Q: What is the target?

A: It is a holin, a type of phage protein that perforates bacterial membranes, though this sequence may cover just one domain. The site is helical, with nonpolar patches beside positively charged side chains. All structures and binding effects here are computed, not measured.

Q: Here is the target: MEQQHLIDMAVTVVCAVMASSGFWTWFNNRNSHSEEKEKMAAAQSEMLVGLAHDRIVTKGMRYIDRGYITKEEYENMETYLFKPYKKLGGNGSAQKIMEEINKLPIKSR

And here is the starting 71-residue minibinder: DEDEEELDELQDEFLYVLMEAFTDGNEEKLEKFQELLNPFIDELDESEDIKDIIKAFKKLVKALKEVKDED

Co-folded model of the target and the binder:
Amino acid sequence: MEQQHLIDMAVTVVCAVMASSGFWTWFNNRNSHSEEKEKMAAAQSEMLVGLAHDRIVTKGMRYIDRGYITKEEYENMETYLFKPYKKLGGNGSAQKIMEEINKLPIKSR
Amino acid sequence: DEDEEELDELQDEFLYVLMEAFTDGNEEKLEKFQELLNPFIDELDESEDIKDIIKAFKKLVKALKEVKDED
């Protein structure tokens, strides 16, 4: 209900803040270390993988609970979330969720 | 409900664009991405409802896609 909506907004705000440029750019420029850039990029990548994982699981469980999926919904999950998630090194339970939703009855709209 | 669905799609588009940029590893584009996040954060700080957040997100996602498509 409202709690799920607030969680989605919180995830969005956290993603924006954690990817935020102001503090990290200033910090990196003052220290001028390539090691800091590598650590920041790795942390951002791990954060993105985690956020995509949570989105796949959350949306997938909603479809499973609903009992069906549309072709468009499945293709959007695969294209926007699962494929890039795998490219960044994601694994495990998100793949299981994609397999489960692939078994759902497909309804047109 | 319509606003929630729209925000949901924008979140996924945002994640998609970011994940593709990190996979590509183009430092210049990633720096441009970071510069675009500042105005978005400022708009979020001023936002009072979901419609304001959606407007800010649309601006950000559009700008990020333009940077991603540069060659």
């Amino acid at each position: 209900m409202e709690q799920q909506h607030l969680i989605d907004m919180a995830v969005t705000v956290v993603c924006a803040v954690m990817a935020s440029s102001g503090f990290w750019t200033w910090f990196n420029n003052r220290n001028s270390h390539s090691e800091e850039k590598e650590k920041m990029a790795a942390a951002q990548s791990e954060m993105l993988v985690g956020l995509a994982h949570d989105r796949i699981v959350t949306k997938g469980m909603r479809y499973i609970d609903r009992g069906y999926i549309t072709k468009e919904e499945y293709e959007n999950m695969e294209t926007y979330l699962f494929k890039p998630y795998k490219k960044l090194g994601g694994n495990g339970s998100a793949q299981k969720i994609m397999e489960e939703i692939n078994k759902l009855p497909i309804k047109s709209r | 409900d319509e606003d929630e669905e729209e925000l949901d799609e924008l979140q996924d588009e945002f994640l998609y664009v970011l994940m593709e940029a990190f996979t590509d590893g183009n430092e210049e584009k990633l720096e441009k991405f970071q510069e675009l996040l500042n105005p978005f954060i400022d708009e979020l700080d001023e936002s009072e409802d979901i419609k304001d957040i959606i407007k800010a997100f649309k601006k950000l996602v559009k700008a990020l896609k333009e940077v991603k498509d540069e060659d």

Each mutant builds on the running best, initially this design. What does D12->L + F22->L + I50->H do?

A: In binder helix 1, D12 forms salt bridges with target R55 and K59, and F22 touches target Q44 and L48. I50, in helix 3, meets target H5. Computed binding goes down sharply, with no reliable pose. Losing the salt bridges may contribute.

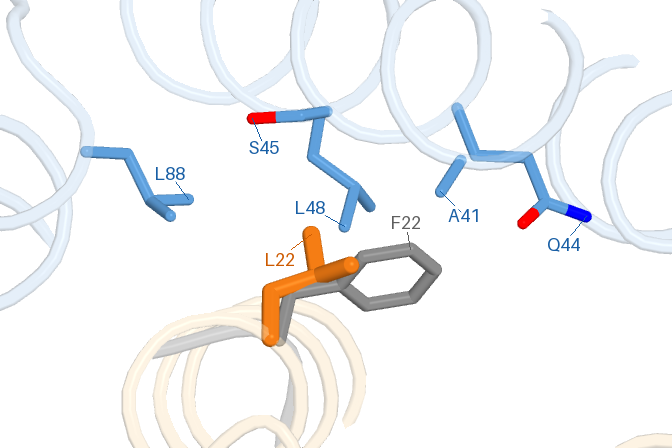
F22->L overlaid on the earlier pose, with the old side chain gray, the new orange, and target residues including Q44 and L48 blue. In every panel, a dashed line is a polar contact in that particular model; the text counts only contacts that most of the models share.

Q: What about E9->L + I41->T + I50->F?

A: E9 has no stable partner, I41 in helix 2 touches target V17, and I50 touches target H5. Computed binding goes up, making this the running best. L9 lies against target Y80, while T41 and F50 make no lasting contact. Covering that ring may help, but no swap is isolated.

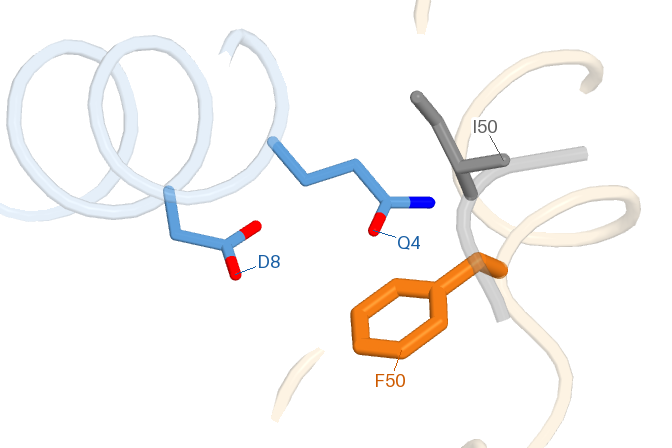
I50->F near target Q4 and D8, with the old binder overlaid on the new pose.

Q: And I53->F?

A: I53 has no regular target contact at this stage. Computed binding holds about level, so isoleucine stays. The ring reaches target A10, apparently adding little.

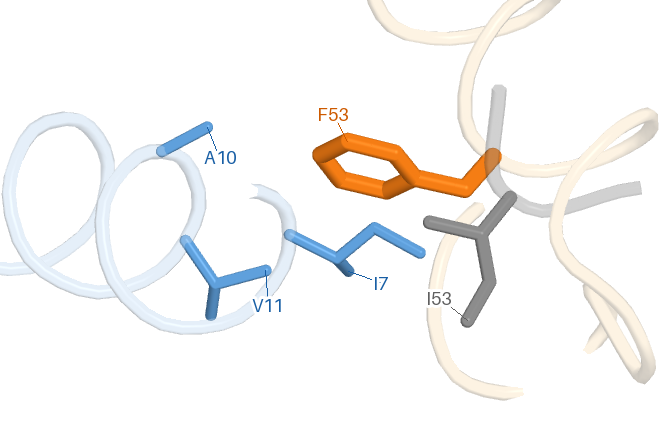
I53->F beside target I7, A10 and V11.

Q: How does D12->P + Y16->F + T41->V fare?

A: D12 pairs with target R55 and K59, Y16 rests on target Y80 and P84, and T41 lacks a partner. The mutant is predicted to impair binding severely and has no dependable pose. Proline removes the charge and may distort helix 1.

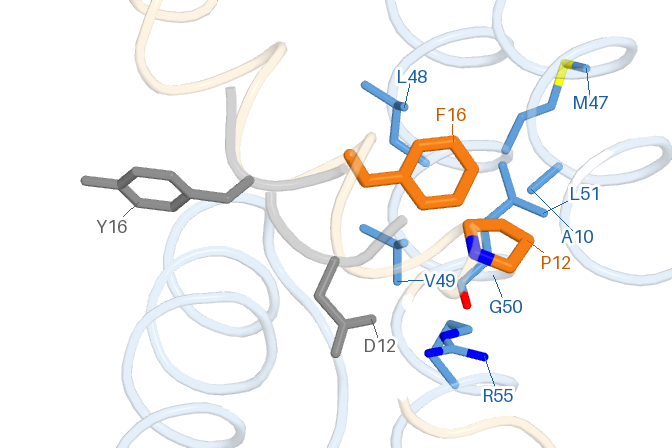
D12->P + Y16->F on the earlier pose, near target L48, L51 and R55.

Q: What happens with D12->R + F14->L + L37->Y?

A: Of these, only D12 consistently engages the target, notably R55 and K59. Computed binding goes far down, leaving the pose uncertain. Arginine could repel those positive residues.

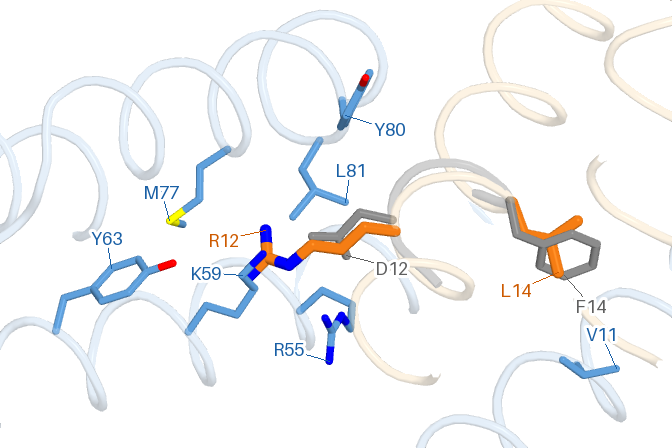
D12->R + F14->L on the earlier pose, near target R55, K59 and Y80.

Q: And L7->A + L18->K + F33->M?

A: L18 touches target L48, while L7 and F33 have no persistent target contact. This is predicted to impair binding greatly, and no clear pose emerges. Placing a charge against leucine is one plausible cause.

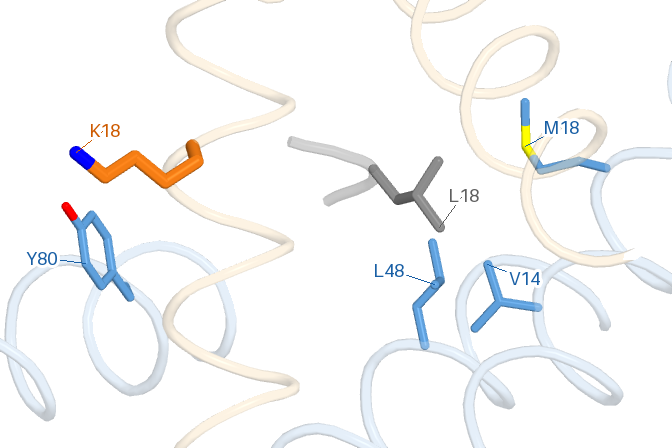
L18->K on the earlier pose, near target V14, M18 and L48.

Q: What does Q11->I + F14->L do?

A: Q11 hydrogen-bonds to target R55, and F14 has no settled partner. The pair is predicted to improve binding and becomes the running best. The pose shifts, with I11 against target L6, M9, A10 and R55, and L14 against target V13. Aliphatic side chains seem to suit this largely nonpolar surface, though the credit cannot be divided.

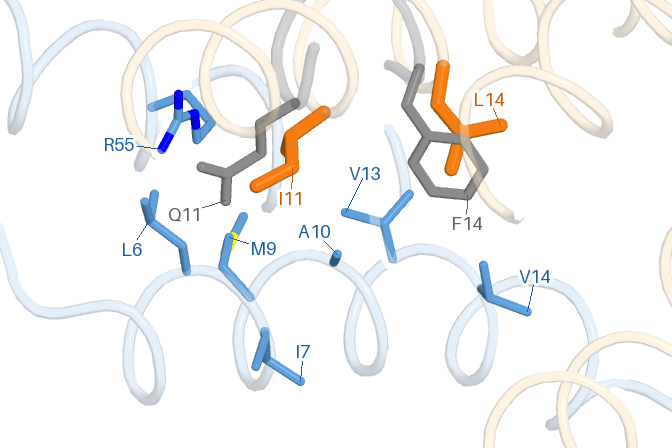
Q11->I + F14->L with target L6, M9, A10, V13 and R55.

Q: What about L30->K?

A: L30, in helix 2, leans on target W24 and F27. Computed binding goes down steeply, without a trustworthy pose. Lysine may spoil nonpolar packing, either there or within the binder.

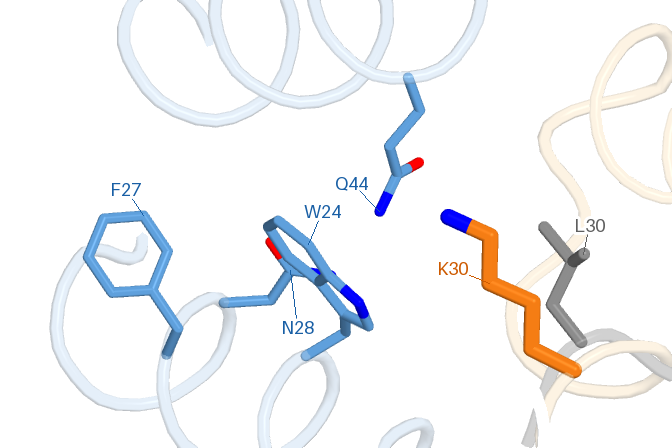
L30->K beside target W24 and F27.

Q: And D8->Y + F57->Y?

A: Binder D8 forms salt bridges with target R55 and K59, while F57 in helix 3 touches target A10 and V14. These swaps are predicted to impair binding heavily, and the pose is unresolved. The lost charge or a buried hydroxyl could be responsible.

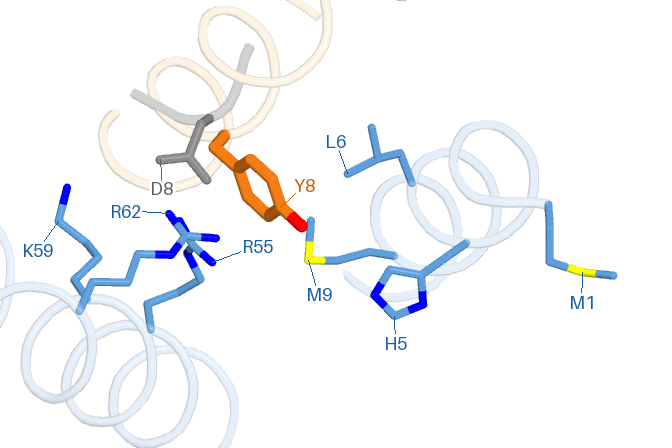
D8->Y near target L6, R55, K59 and R62.

Q: How about D12->W + N38->I?

A: D12 holds its salt bridges and touches target Y80 and L81, whereas N38 only grazes target M18. Computed binding goes down a long way, with no convincing pose. Tryptophan cannot replace the charge and may crowd the site.

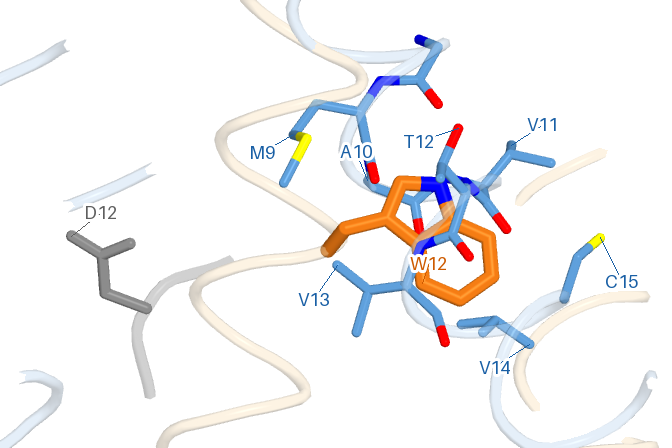
D12->W on the earlier pose, with target M9, A10 and V13.

Q: What comes of T23->Q?

A: T23, in helix 1, touches target K87. Predicted binding is essentially unchanged, and threonine stays. Glutamine also reaches target L88, to no evident benefit.

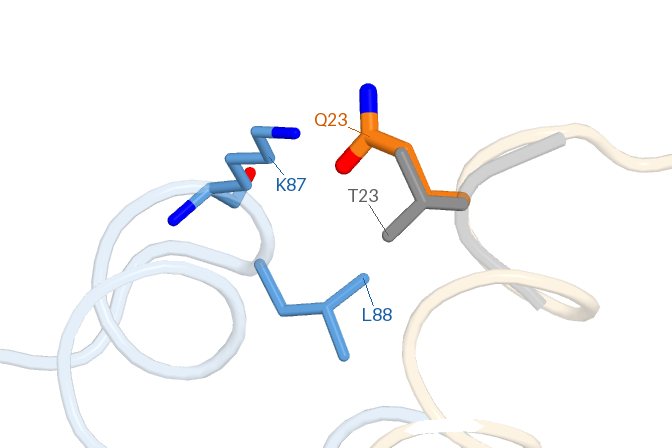
T23->Q beside target K87 and L88.

Q: And L14->V?

A: L14 sits against target V13. Computed binding goes down. Valine still reaches V13, but binder I11, L15 and F57 lose target L6, L81 and V14, respectively. The shorter side chain may loosen the wider fit, outweighing a new salt bridge from binder D8 to target R62.

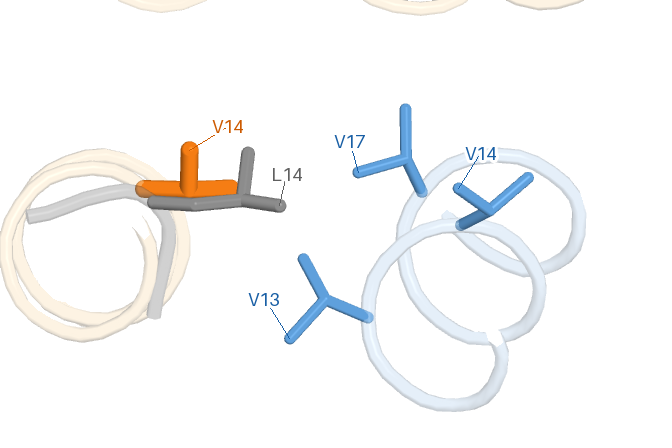
L14->V beside target V13, V14 and V17.

Q: What does Y16->F do?

A: Y16 rests on target Y80. Computed binding is about the same, so tyrosine remains. Phenylalanine touches target Y80 and P84, suggesting that the hydroxyl is dispensable.

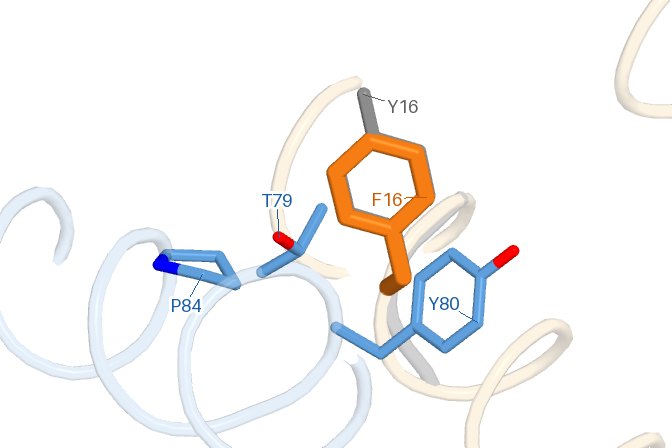
Y16->F with target T79, Y80 and P84.

Q: And Q34->Y?

A: Q34, in helix 2, touches target W24. Computed binding goes up, and this mutant becomes the running best. Tyrosine fits against target V17, S21, W24 and Q44 and hydrogen-bonds to Q44. A broad ring with a polar tip probably suits this mixed patch.

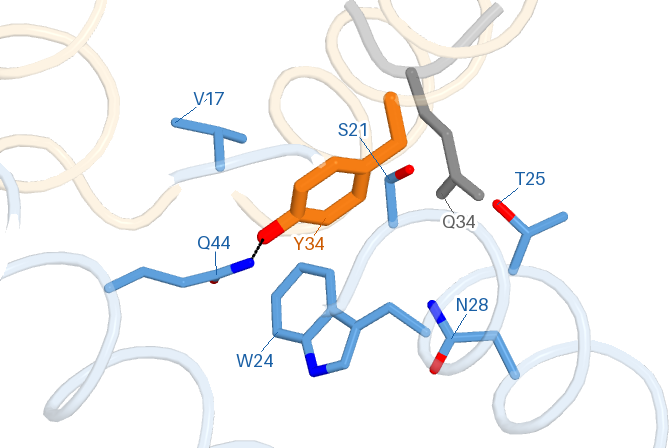
Q34->Y among target V17, S21, W24 and Q44.

Q: What about L30->K + T41->L + I53->F?

A: L30 now lacks a stable target contact, T41 brushes target V14, and I53 touches target I7. The combination is predicted to impair binding greatly. K30 finds no partner, L41 skims target M18, and F53 meets target I7, A10 and V11. Binder E27 loses its salt bridge to target K37, and binder F22 and Y34 lose some packing. Given its earlier effect alone, K30 may be unsettling helix 2.

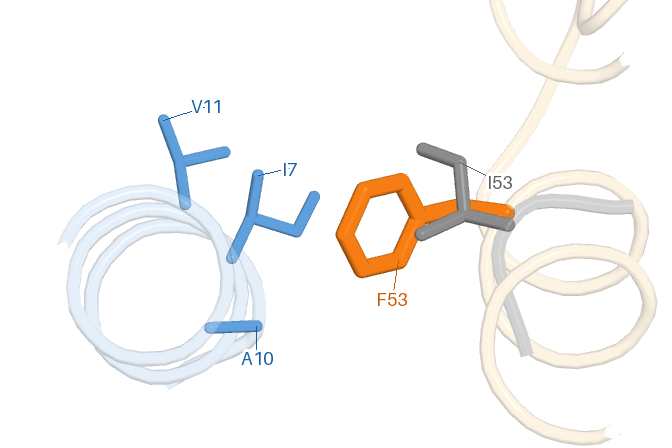
I53->F with target I7, A10 and V11.

Q: How does L30->K + L37->A + K68->L fare?

A: Only L37 has steady target partners: V14, V17 and M18. Computed binding goes down sharply, with no reliable pose. Alanine would cover less of that patch, but K30 alone might explain the drop.

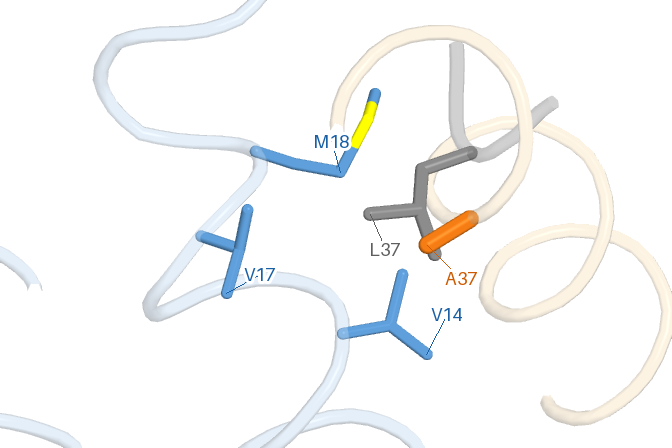
L37->A on the earlier pose, near target V14, V17 and M18.

Q: And L30->K + I53->F + A63->I?

A: I53 touches target I7, while L30 and A63 have no lasting target contact. The mutant is predicted to impair binding severely, and its pose is uncertain. K30 is again a suspect, though contacts cannot settle the cause.

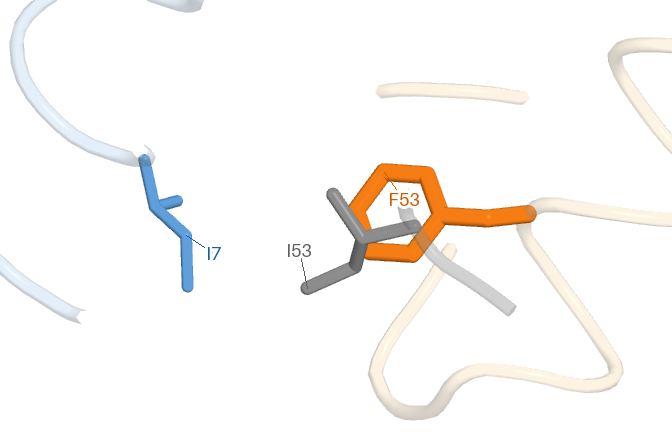
I53->F on the earlier pose, near target I7.

Q: What does E13->K + F22->E do?

A: E13 hydrogen-bonds to target Y80, and F22 spans target V17, A41, Q44 and L48. Computed binding goes down. K13 touches Y80 without the hydrogen bond, and E22 keeps only Q44 and L48. Either loss could matter, as could a charge beside leucine.

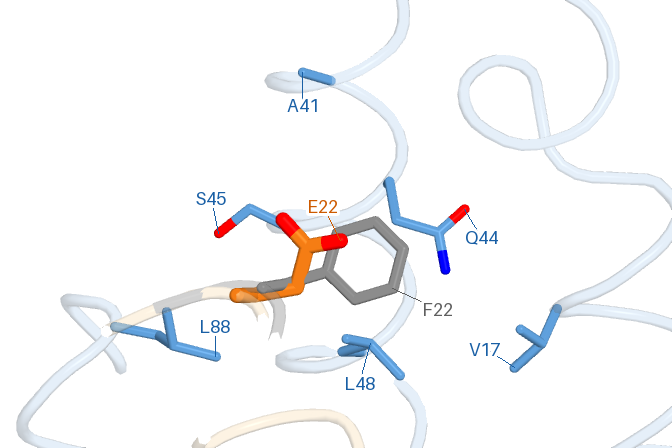
F22->E among target V17, A41, Q44 and L48.

Q: Which design is best overall?

A: The one carrying E9->L + Q11->I + F14->L + Q34->Y + I41->T + I50->F. Its modelled interface is confident, and its computed binding is far above that of the start: DEDEEELDLLIDELLYVLMEAFTDGNEEKLEKFYELLNPFTDELDESEDFKDIIKAFKKLVKALKEVKDED

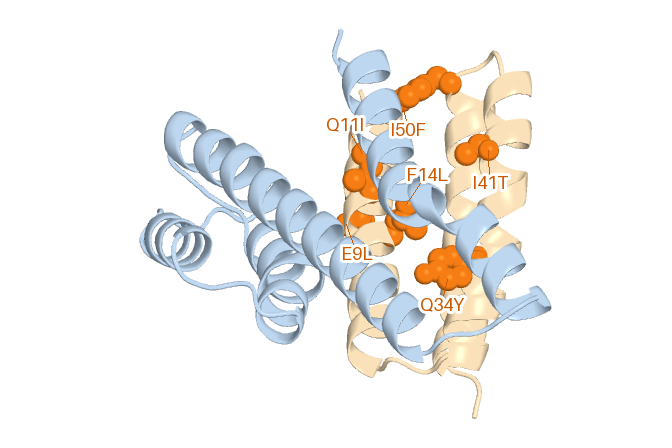
The whole final complex, with the target pale blue, the binder pale orange and side chains changed from the start as orange spheres.

Q: What does this target want from a binder?

A: The predictions favor acidic side chains at binder positions 8 and 12, facing target R55 and K59. Every mutant replacing either is predicted to impair binding greatly, although each includes other swaps.

Around those charges, they favor nonpolar packing. In helix 1, L9 meets target Y80, I11 meets target L6, M9 and A10, L14 meets target V13, and L18 and F22 meet target L48. Helix 2 adds L37 against target V14, V17 and M18, and Y34, the one gain traced to a single swap, against target W24 and Q44. Position 16 accepts tyrosine or phenylalanine, while extra contacts at 23 and 53 bring little.

The predictions argue against valine at 14 and lysine at 30, even though L30 has no stable target contact in the best design. Less certainly, they disfavor charges at 18 and 22 and proline within helix 1.